The binder covers a surface of a Limosilactobacillus DEAD/DEAH box helicase where a short histidine-bearing loop lies beside a longer stretch that mixes hydrophobic residues with aspartates. The binder is a nanobody, numbered sequentially along its chain. All structures and binding outcomes described here come from computation rather than measurement.

Target sequence: MYQLRDYQQETVDNIYKSIRQGHHSIMVQQPPRTGKTVIMADIARRATAKGNRIIFIVHRQEIVEQVIKTFKNNDVDMNLAQIGMVQTFTRHIDKLKPPAIIFVDEAHHALAETYRRILDGFPKAYKLLFTATPYRLNGKGFTDVADDLITGKSVPWLIKHSFLAPVDYYAPSQIDISKLRTKSTGDFSCLLYTS

Starting nanobody: QVQLQESGGGLVQPGGSLRLSCAASGRTSGAIIMSWFRQAPGKEREFVATARVKSGLTFYADSVQGRFTVSRDNAKNTVYLQMNSLKPEDTAVYYCAILIYRPSGEFEWYWGQGTQVTVSS

Predicted structure:
């Protein structure tokens, strides 16, 4: 089981604070390789430990097995977790047991009809919509699916504080660091606090 | 500006019913949800019920599920909370709230002044 880093724990705390404030569908933005799946695993572990079901929606098949491994390694009760491709869930929506939480990875897909059918089909479930992509919620209609936005620490901040090295962004399929730093002023607000 | 006016509170016996109303006026463009919260003496304010403006989907706190119903009258820009099977622990000031997403990219909560609900024999 992985221990959360301080910035990851801060994100978890902000998610629960948003829930207590009356939000039910929360967009969570963090840069790639900052451990979004570990954050989701921590929340899923706590929820399944209380007997709550979760659904985890991914867009690509190769992500399914990575999430399963991370969830098992973080003591998620896999009998209460339904992890899969969006297409599988929409085809078999009648067979899904109602969850308490729906996780969406790559949440820039959340406006697509296939995702909307699942999200709207379980109105009592909390929705946690994770993305690495910078967002302005009003420009794309995302307020149809989200009612809060939580943003993580910037890539420059994480490099400055030694949570990321620049080499993590130059792996064999290089990530363009300028894209990870290009945030419009209106798309980002820091809602994270160190306690 | 956005103004919220609650009404319908009062004193009721256990097992009784009340219907709260909240009329919203002013600049309500961008409204996402209309919600009810409550605050009992000596406690923090807690969520009660929500209705999404566009979809009409509703969500309830566990403590009121099955007893309270939130609804909206689109023509009057008004949200209602029907409270049935009231218990002494439902005694609180009930607040209406509206969440608005502004073009500036910010979520803004607006709150009413509250209406007292007292459940006592």
């Amino acid at each position: 089981m992985y221990q959360l880093r301080d910035y990851q724990q801060e994100t978890v705390d902000n998610i629960y604070k948003s829930i207590r404030q009356g939000h039910h569908s929360i967009m969570v933005q963090q840069p790639p390789r900052t451990g979004k799946t570990v954050i989701m695993a921590d929340i899923a572990r706590r929820a399944t430990a209380k007997g709550n079901r979760i659904i985890f929606i991914v867009h690509r098949q190769e992500i399914v097995e990575q999430v399963i491994k991370t969830f098992k390694n973080n003591d998620v009760d896999m009998n209460l977790a339904q992890i899969g491709m969006v297409q599988t869930f929409t085809r078999h929506i009648d067979k899904l047991k109602p969850p308490a939480i729906i996780f969406v990875d790559e949440a820039h897909h959340a406006l697509a009809e296939t995702y909307r059918r699942i999200l709207d089909g379980f109105p009592k479930a909390y929705k946690l919509l994770f993305t690495a992509t910078p967002y302005r919620l009003n420009g794309k209609g995302f307020t149809d699916v989200a009612d809060d936005l939580i943003t993580g620490k910037s890539v420059p901040w994480l490099i400055k504080h030694s949570f990321l090295a620049p080499v993590d962004y130059y792996a064999p399929s290089q990530i363009d660091i300028s894209k990870l730093r290009t945030k419009s002023t209106g798309d980002f607000s820091c809602l994270l606090y160190t306690s | 500006q956005v103004q919220l006016q609650e009404s319908g509170g009062g004193l009721v016996q256990p097992g009784g019913s009340l219907r709260l109303s909240c009329a919203a006026s002013g600049r309500t463009s961008g409204a996402i949800i209309m919600s009810w919260f409550r605050q009992a003496p000596g406690k923090e304010r807690e969520f009660v019920a929500t209705a999404r403006v566009k979809s009409g989907l509703t969500f309830y706190a566990d403590s009121v599920q099955g007893r309270f119903t939130v609804s909206r009258d689109n023509a009057k820009n008004t949200v209602y909370l029907q409270m049935n099977s009231l218990k002494p622990e439902d005694t609180a000031v009930y607040y209406c709230a509206i969440l608005i997403y502004r073009p500036s990219g910010e979520f803004e909560w607006y709150w009413g002044q509250g209406t007292q609900v007292t459940v006592s024999s």

Initially, CDR3 reaches the target's H23, L137 and D147, among other residues, while CDR2 forms salt bridges with target D144 and D147. Each variant is made from and compared with the parent, the best design up to that point.

The first variant changes F to L at position 59 and L to R at position 99, and predicted binding is improved. In CDR2, L59 keeps the phenylalanine's contacts with target H24 and K124. In CDR3, L99 merely rests against target H23 and D147, whereas R99 hydrogen-bonds to H23 and the D147 backbone and forms a salt bridge with target D148. A positive charge plausibly suits this acidic site, although the two changes are not separated. Both are carried forward.

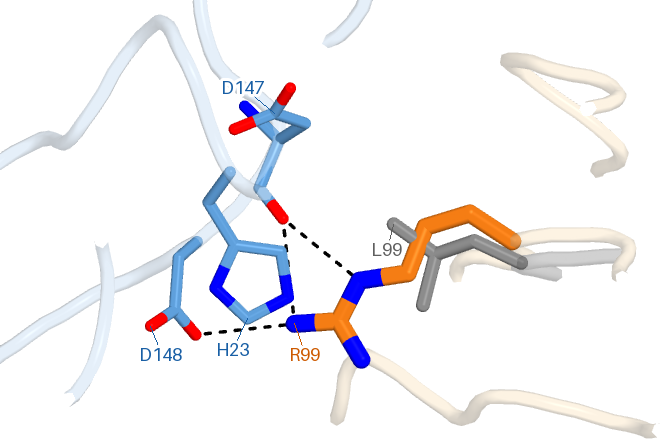
L to R at position 99, with the old side chain in gray, the new one in orange and target H23, D147 and D148 in blue. Dashes in these pictures mark polar contacts in a single prediction; some don't hold up in repeat predictions, and the text doesn't count them.

Combining K to R at position 54, L to F at position 59 and Y to L at position 101 is predicted to boost binding. R54 in CDR2 keeps the salt bridge to target D144 and adds packing against it, and F59 restores the starting residue. L101 in CDR3 still touches target L137 and T143 but lacks the tyrosine's hydrogen bonds to the target backbone. The nanobody also shifts, and no single change can be credited. This variant becomes the parent.

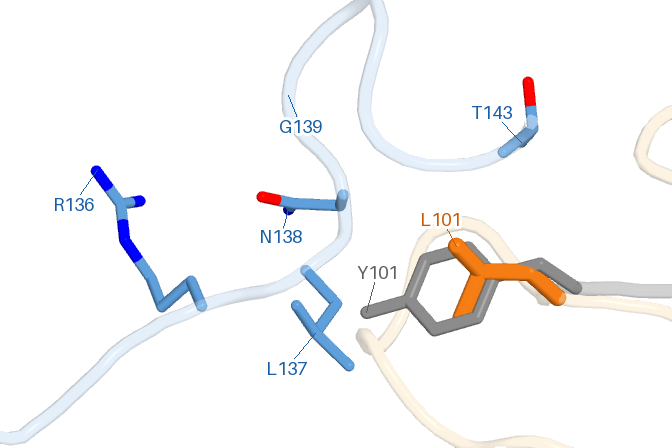
Y to L at position 101, beside target L137, N138 and T143.

With S to F at position 29, predicted binding is essentially unchanged. Neither side chain at this CDR1 site makes lasting contact with the target, and the parent keeps serine.

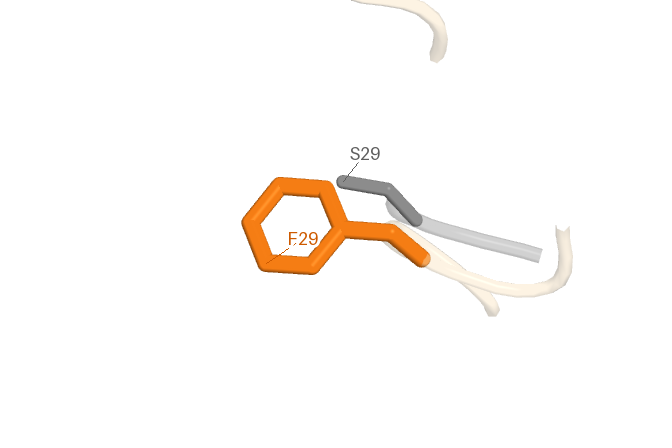
S to F at position 29, with no target residue near enough to draw.

Changing R to H at position 52 is predicted to diminish binding. This CDR2 arginine forms a salt bridge with target D147 and a hydrogen bond to the target backbone at T143. Histidine only leans on D147, probably because it is shorter and mostly uncharged, and binder R99 also loses its bond to the D147 backbone. R52 stays.

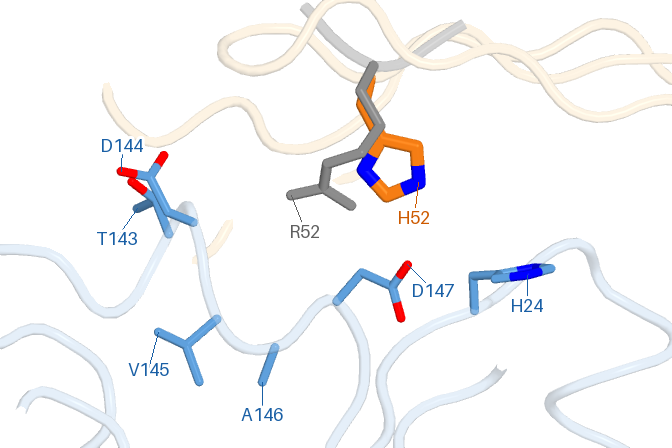
R to H at position 52, near target H24, T143 and D147.

Predicted binding is improved by I to L at position 33, in CDR1. Isoleucine only grazes target H23 and D147, while the differently branched leucine settles against D147. Binder R99 shows a hydrogen bond to H23 that has lapsed in the parent, and binder T58 loses a backbone bond to target K124. Which difference matters is unclear, but L33 is adopted.

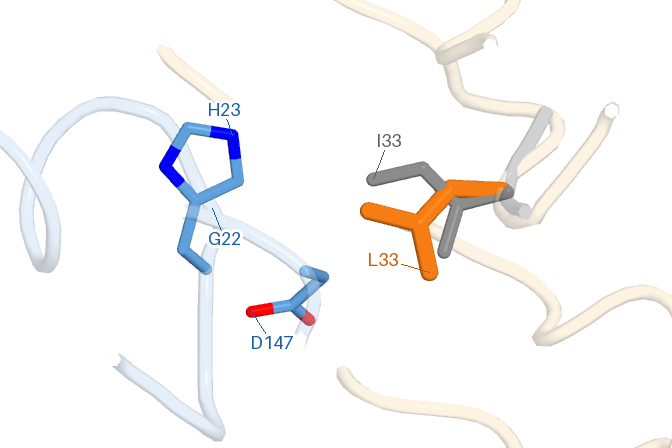
I to L at position 33, with target G22, H23 and D147.

For F to L at position 107, predicted binding is reduced. The CDR3 phenylalanine spreads across target L137 and A146 through L149, but leucine reaches only L137 and D148. Hydrophobicity alone seems insufficient without the breadth of the ring, and the parent is retained.

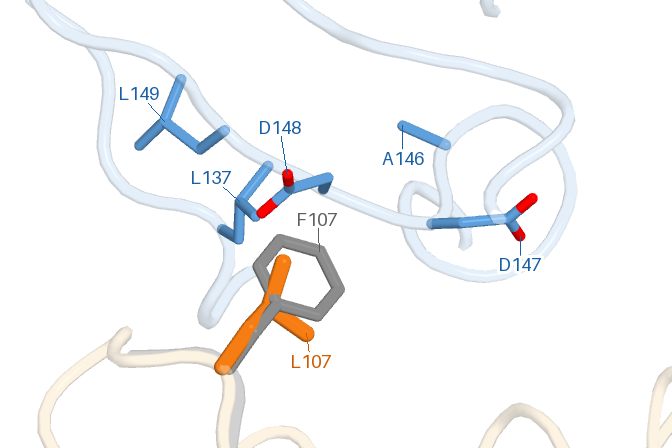
F to L at position 107, against target L137 and A146 through L149.

Pairing S to D at position 104 with F to L at position 107 is predicted to diminish binding. In CDR3, S104 brushes target R136, and the aspartate finds no stable partner. L107 gives up the same contacts as before, which could account for the decline. Neither change is kept.

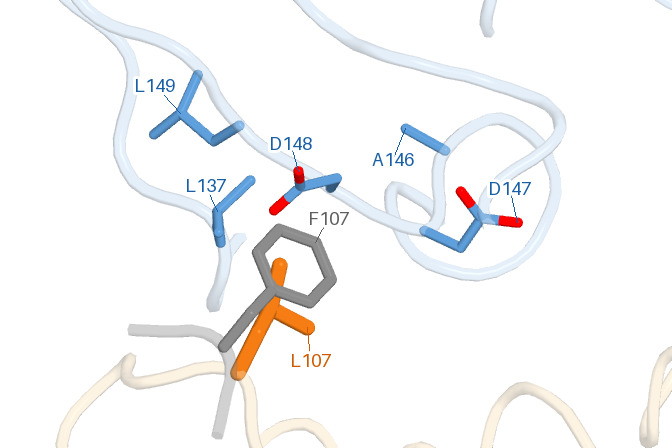
F to L at position 107 in the paired variant, with target L137 and A146 through L149.

The change of E to Q at position 106 leaves predicted binding about the same. This CDR3 residue has no persistent target contact, charged or neutral. Binder R99 loses its hydrogen bond to target H23 while binder T58 regains its bond to target K124, and the parent stands.

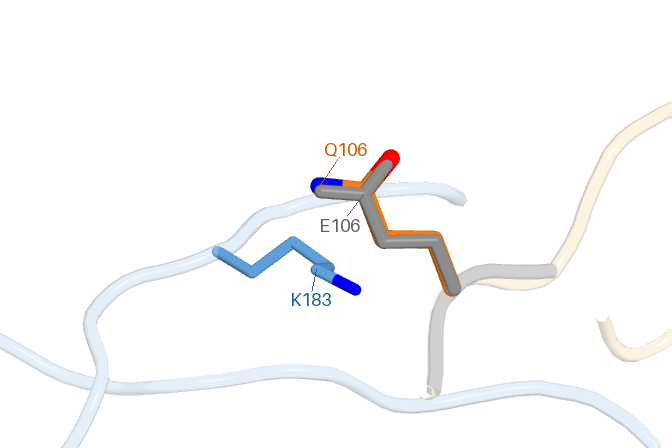
E to Q at position 106 near target K183, with the old binder overlaid on the new pose.

After L to A at position 33, predicted binding is comparable to the parent's. Alanine gives up the packing on target D147, and the bond from binder R99 to target H23 disappears. Neither contact therefore seems essential, which leaves leucine's earlier advantage over isoleucine unexplained. L33 remains.

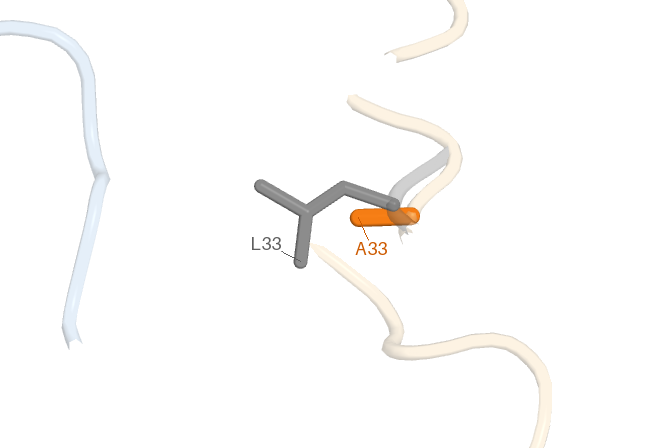
L to A at position 33, with the old binder overlaid on the new pose and no target residue within drawing range.

A variant with L to F at position 33, L to D at position 101 and G to H at position 105 is predicted to diminish binding greatly. In the parent, L33 touches target D147, L101 touches target L137 and T143, and G105 in CDR3 skims target L137 and N138. The variant cannot be placed reliably, so its contacts are unknown. A charge beside hydrophobic L137 or crowding by larger side chains could be responsible. All three changes are discarded.

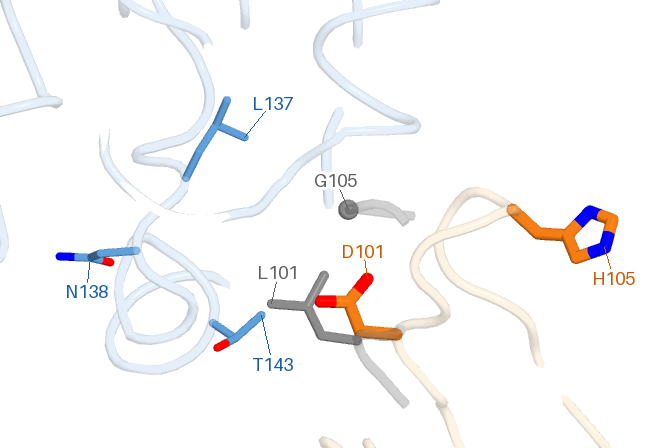
L to D at position 101 and G to H at position 105, with target L137, N138 and T143.

With R to N at position 99, predicted binding is sharply reduced. The short, neutral asparagine scarcely reaches target H23 and D147, losing both hydrogen bonds and the salt bridge to target D148. Binder F107 also loses contact with target A146 and L149, suggesting that arginine helps seat CDR3. R99 is retained.

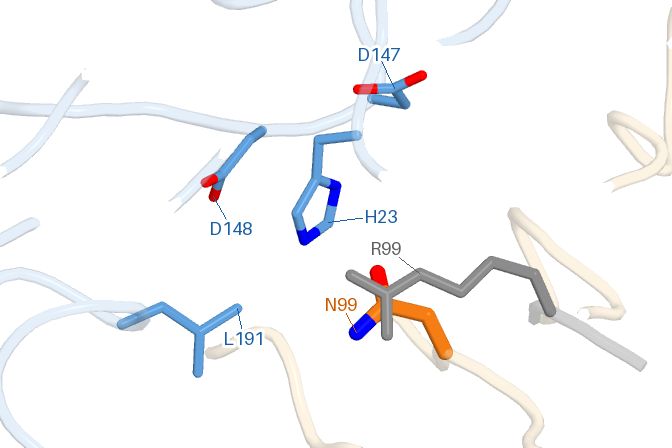
R to N at position 99, near target H23, D147 and D148.

In CDR1, I to K at position 32 is predicted to diminish binding. Isoleucine lies against target T143 and D147, whereas lysine keeps only T143 and forms no salt bridge. Positive charge near an acidic surface is apparently not enough in itself, and I32 stays.

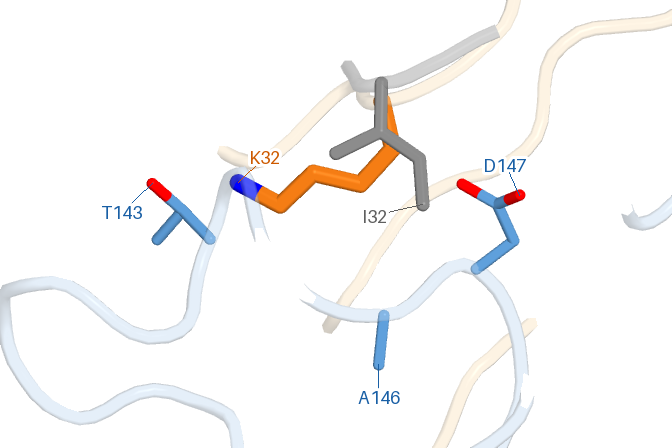
I to K at position 32, beside target T143, A146 and D147.

Predicted binding is greatly reduced by F to N at position 107. The ring's broad packing gives way to a glancing touch on target L137, and a new backbone hydrogen bond from binder R102 to target N138 does not compensate. Together with the leucine result, this suggests a need for both size and nonpolar character. The parent keeps F107.

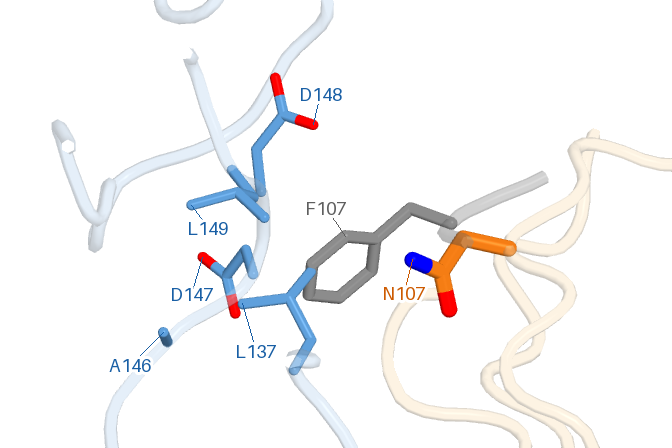
F to N at position 107, with target L137 and A146 through L149.

Changing R to Y at position 99 is predicted to diminish binding severely. Tyrosine still packs against target H23 and hydrogen-bonds to target D148, but the salt bridge and the bond to the target's D147 backbone are gone. As with asparagine, the likely deficit is arginine's combination of charge and reach. The change is dropped.

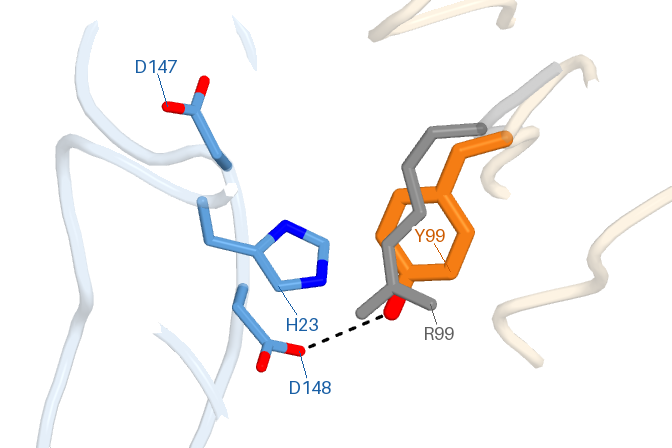
R to Y at position 99, among target H23, D147 and D148.

For W to T at position 109, predicted binding is improved. The CDR3 tryptophan rests on target H23, while threonine makes no lasting contact. The nanobody shifts, and the backbone of binder T58 again bonds to target K124. Removing the bulky indole may allow better seating, though the contacts do not establish this. The variant becomes the parent.

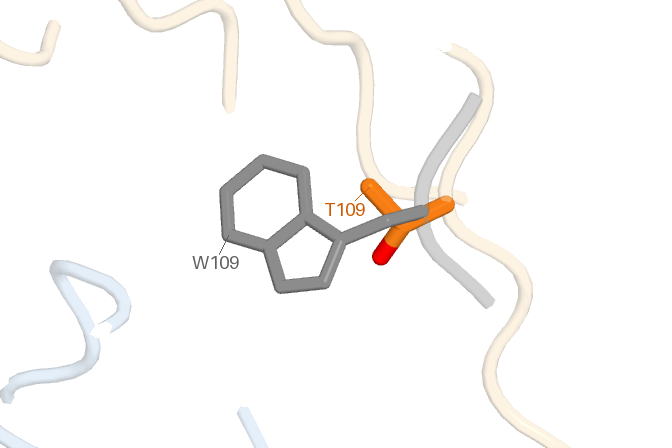
W to T at position 109, with the old binder overlaid on the new pose and no target residue close enough to show.

Together, S to F at position 29, S to N at position 55 and T to Y at position 109 leave predicted binding roughly unchanged. Positions 29 and 55, in CDR1 and CDR2, hold no stable contact before or after. Y109 packs against and hydrogen-bonds to target H23, but the pose moves and binder R54 approaches the like-charged target R116. These effects may cancel, and none of the changes is adopted.

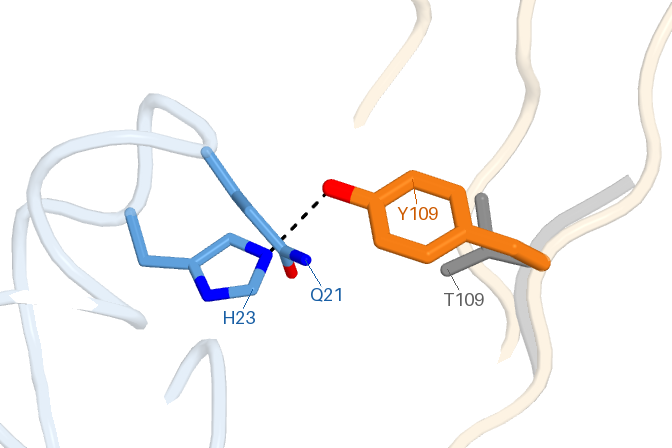
T to Y at position 109, beside target Q21 and H23.

On its own, S to D at position 104 has no clear effect on predicted binding. Serine has no stable partner in this parent, whereas the D104 backbone bonds to target R136 and the backbone of binder P103 bonds to target N138. Neither bond uses the new carboxylate, which may be why the charge adds nothing. S104 is kept.

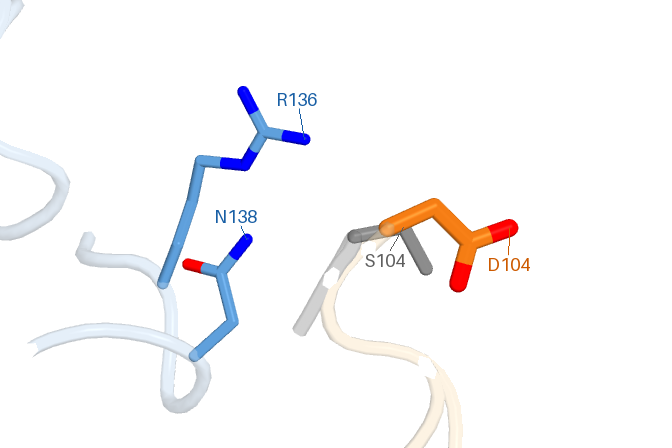
S to D at position 104, near target R136 and N138.

The best design overall carries I to L at position 33, K to R at position 54, L to R at position 99, Y to L at position 101 and W to T at position 109. Its predicted binding is greatly improved over the start, and its interface is modelled with confidence.

Final nanobody: QVQLQESGGGLVQPGGSLRLSCAASGRTSGAILMSWFRQAPGKEREFVATARVRSGLTFYADSVQGRFTVSRDNAKNTVYLQMNSLKPEDTAVYYCAIRILRPSGEFETYWGQGTQVTVSS

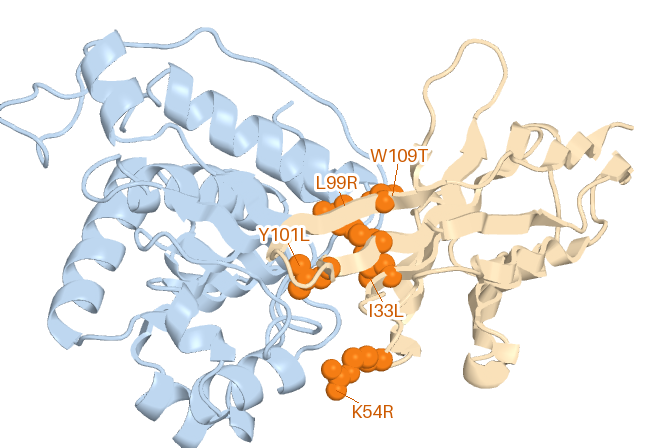
The final complex, with the target in pale blue, the binder in pale orange and side chains that differ from the start as orange spheres.

The predictions favor a binder that meets the target's aspartates with well-placed arginines: R99 at D148, R52 at D147 and, on weaker evidence, R54 at D144. They also favor a broad aromatic side chain at binder position 107, spanning target L137 and the stretch around D147, and hydrophobic packing at position 32. Leucine is compatible with position 101, though never tested alone. Leucine or alanine serves at 33, threonine is preferred to tryptophan at 109, and positions 29, 104 and 106 are indifferent to the changes tried. The changes to avoid are neutral replacements for R52 or R99, smaller or polar side chains at 107, and a lysine at 32 that sacrifices packing without finding an acidic partner.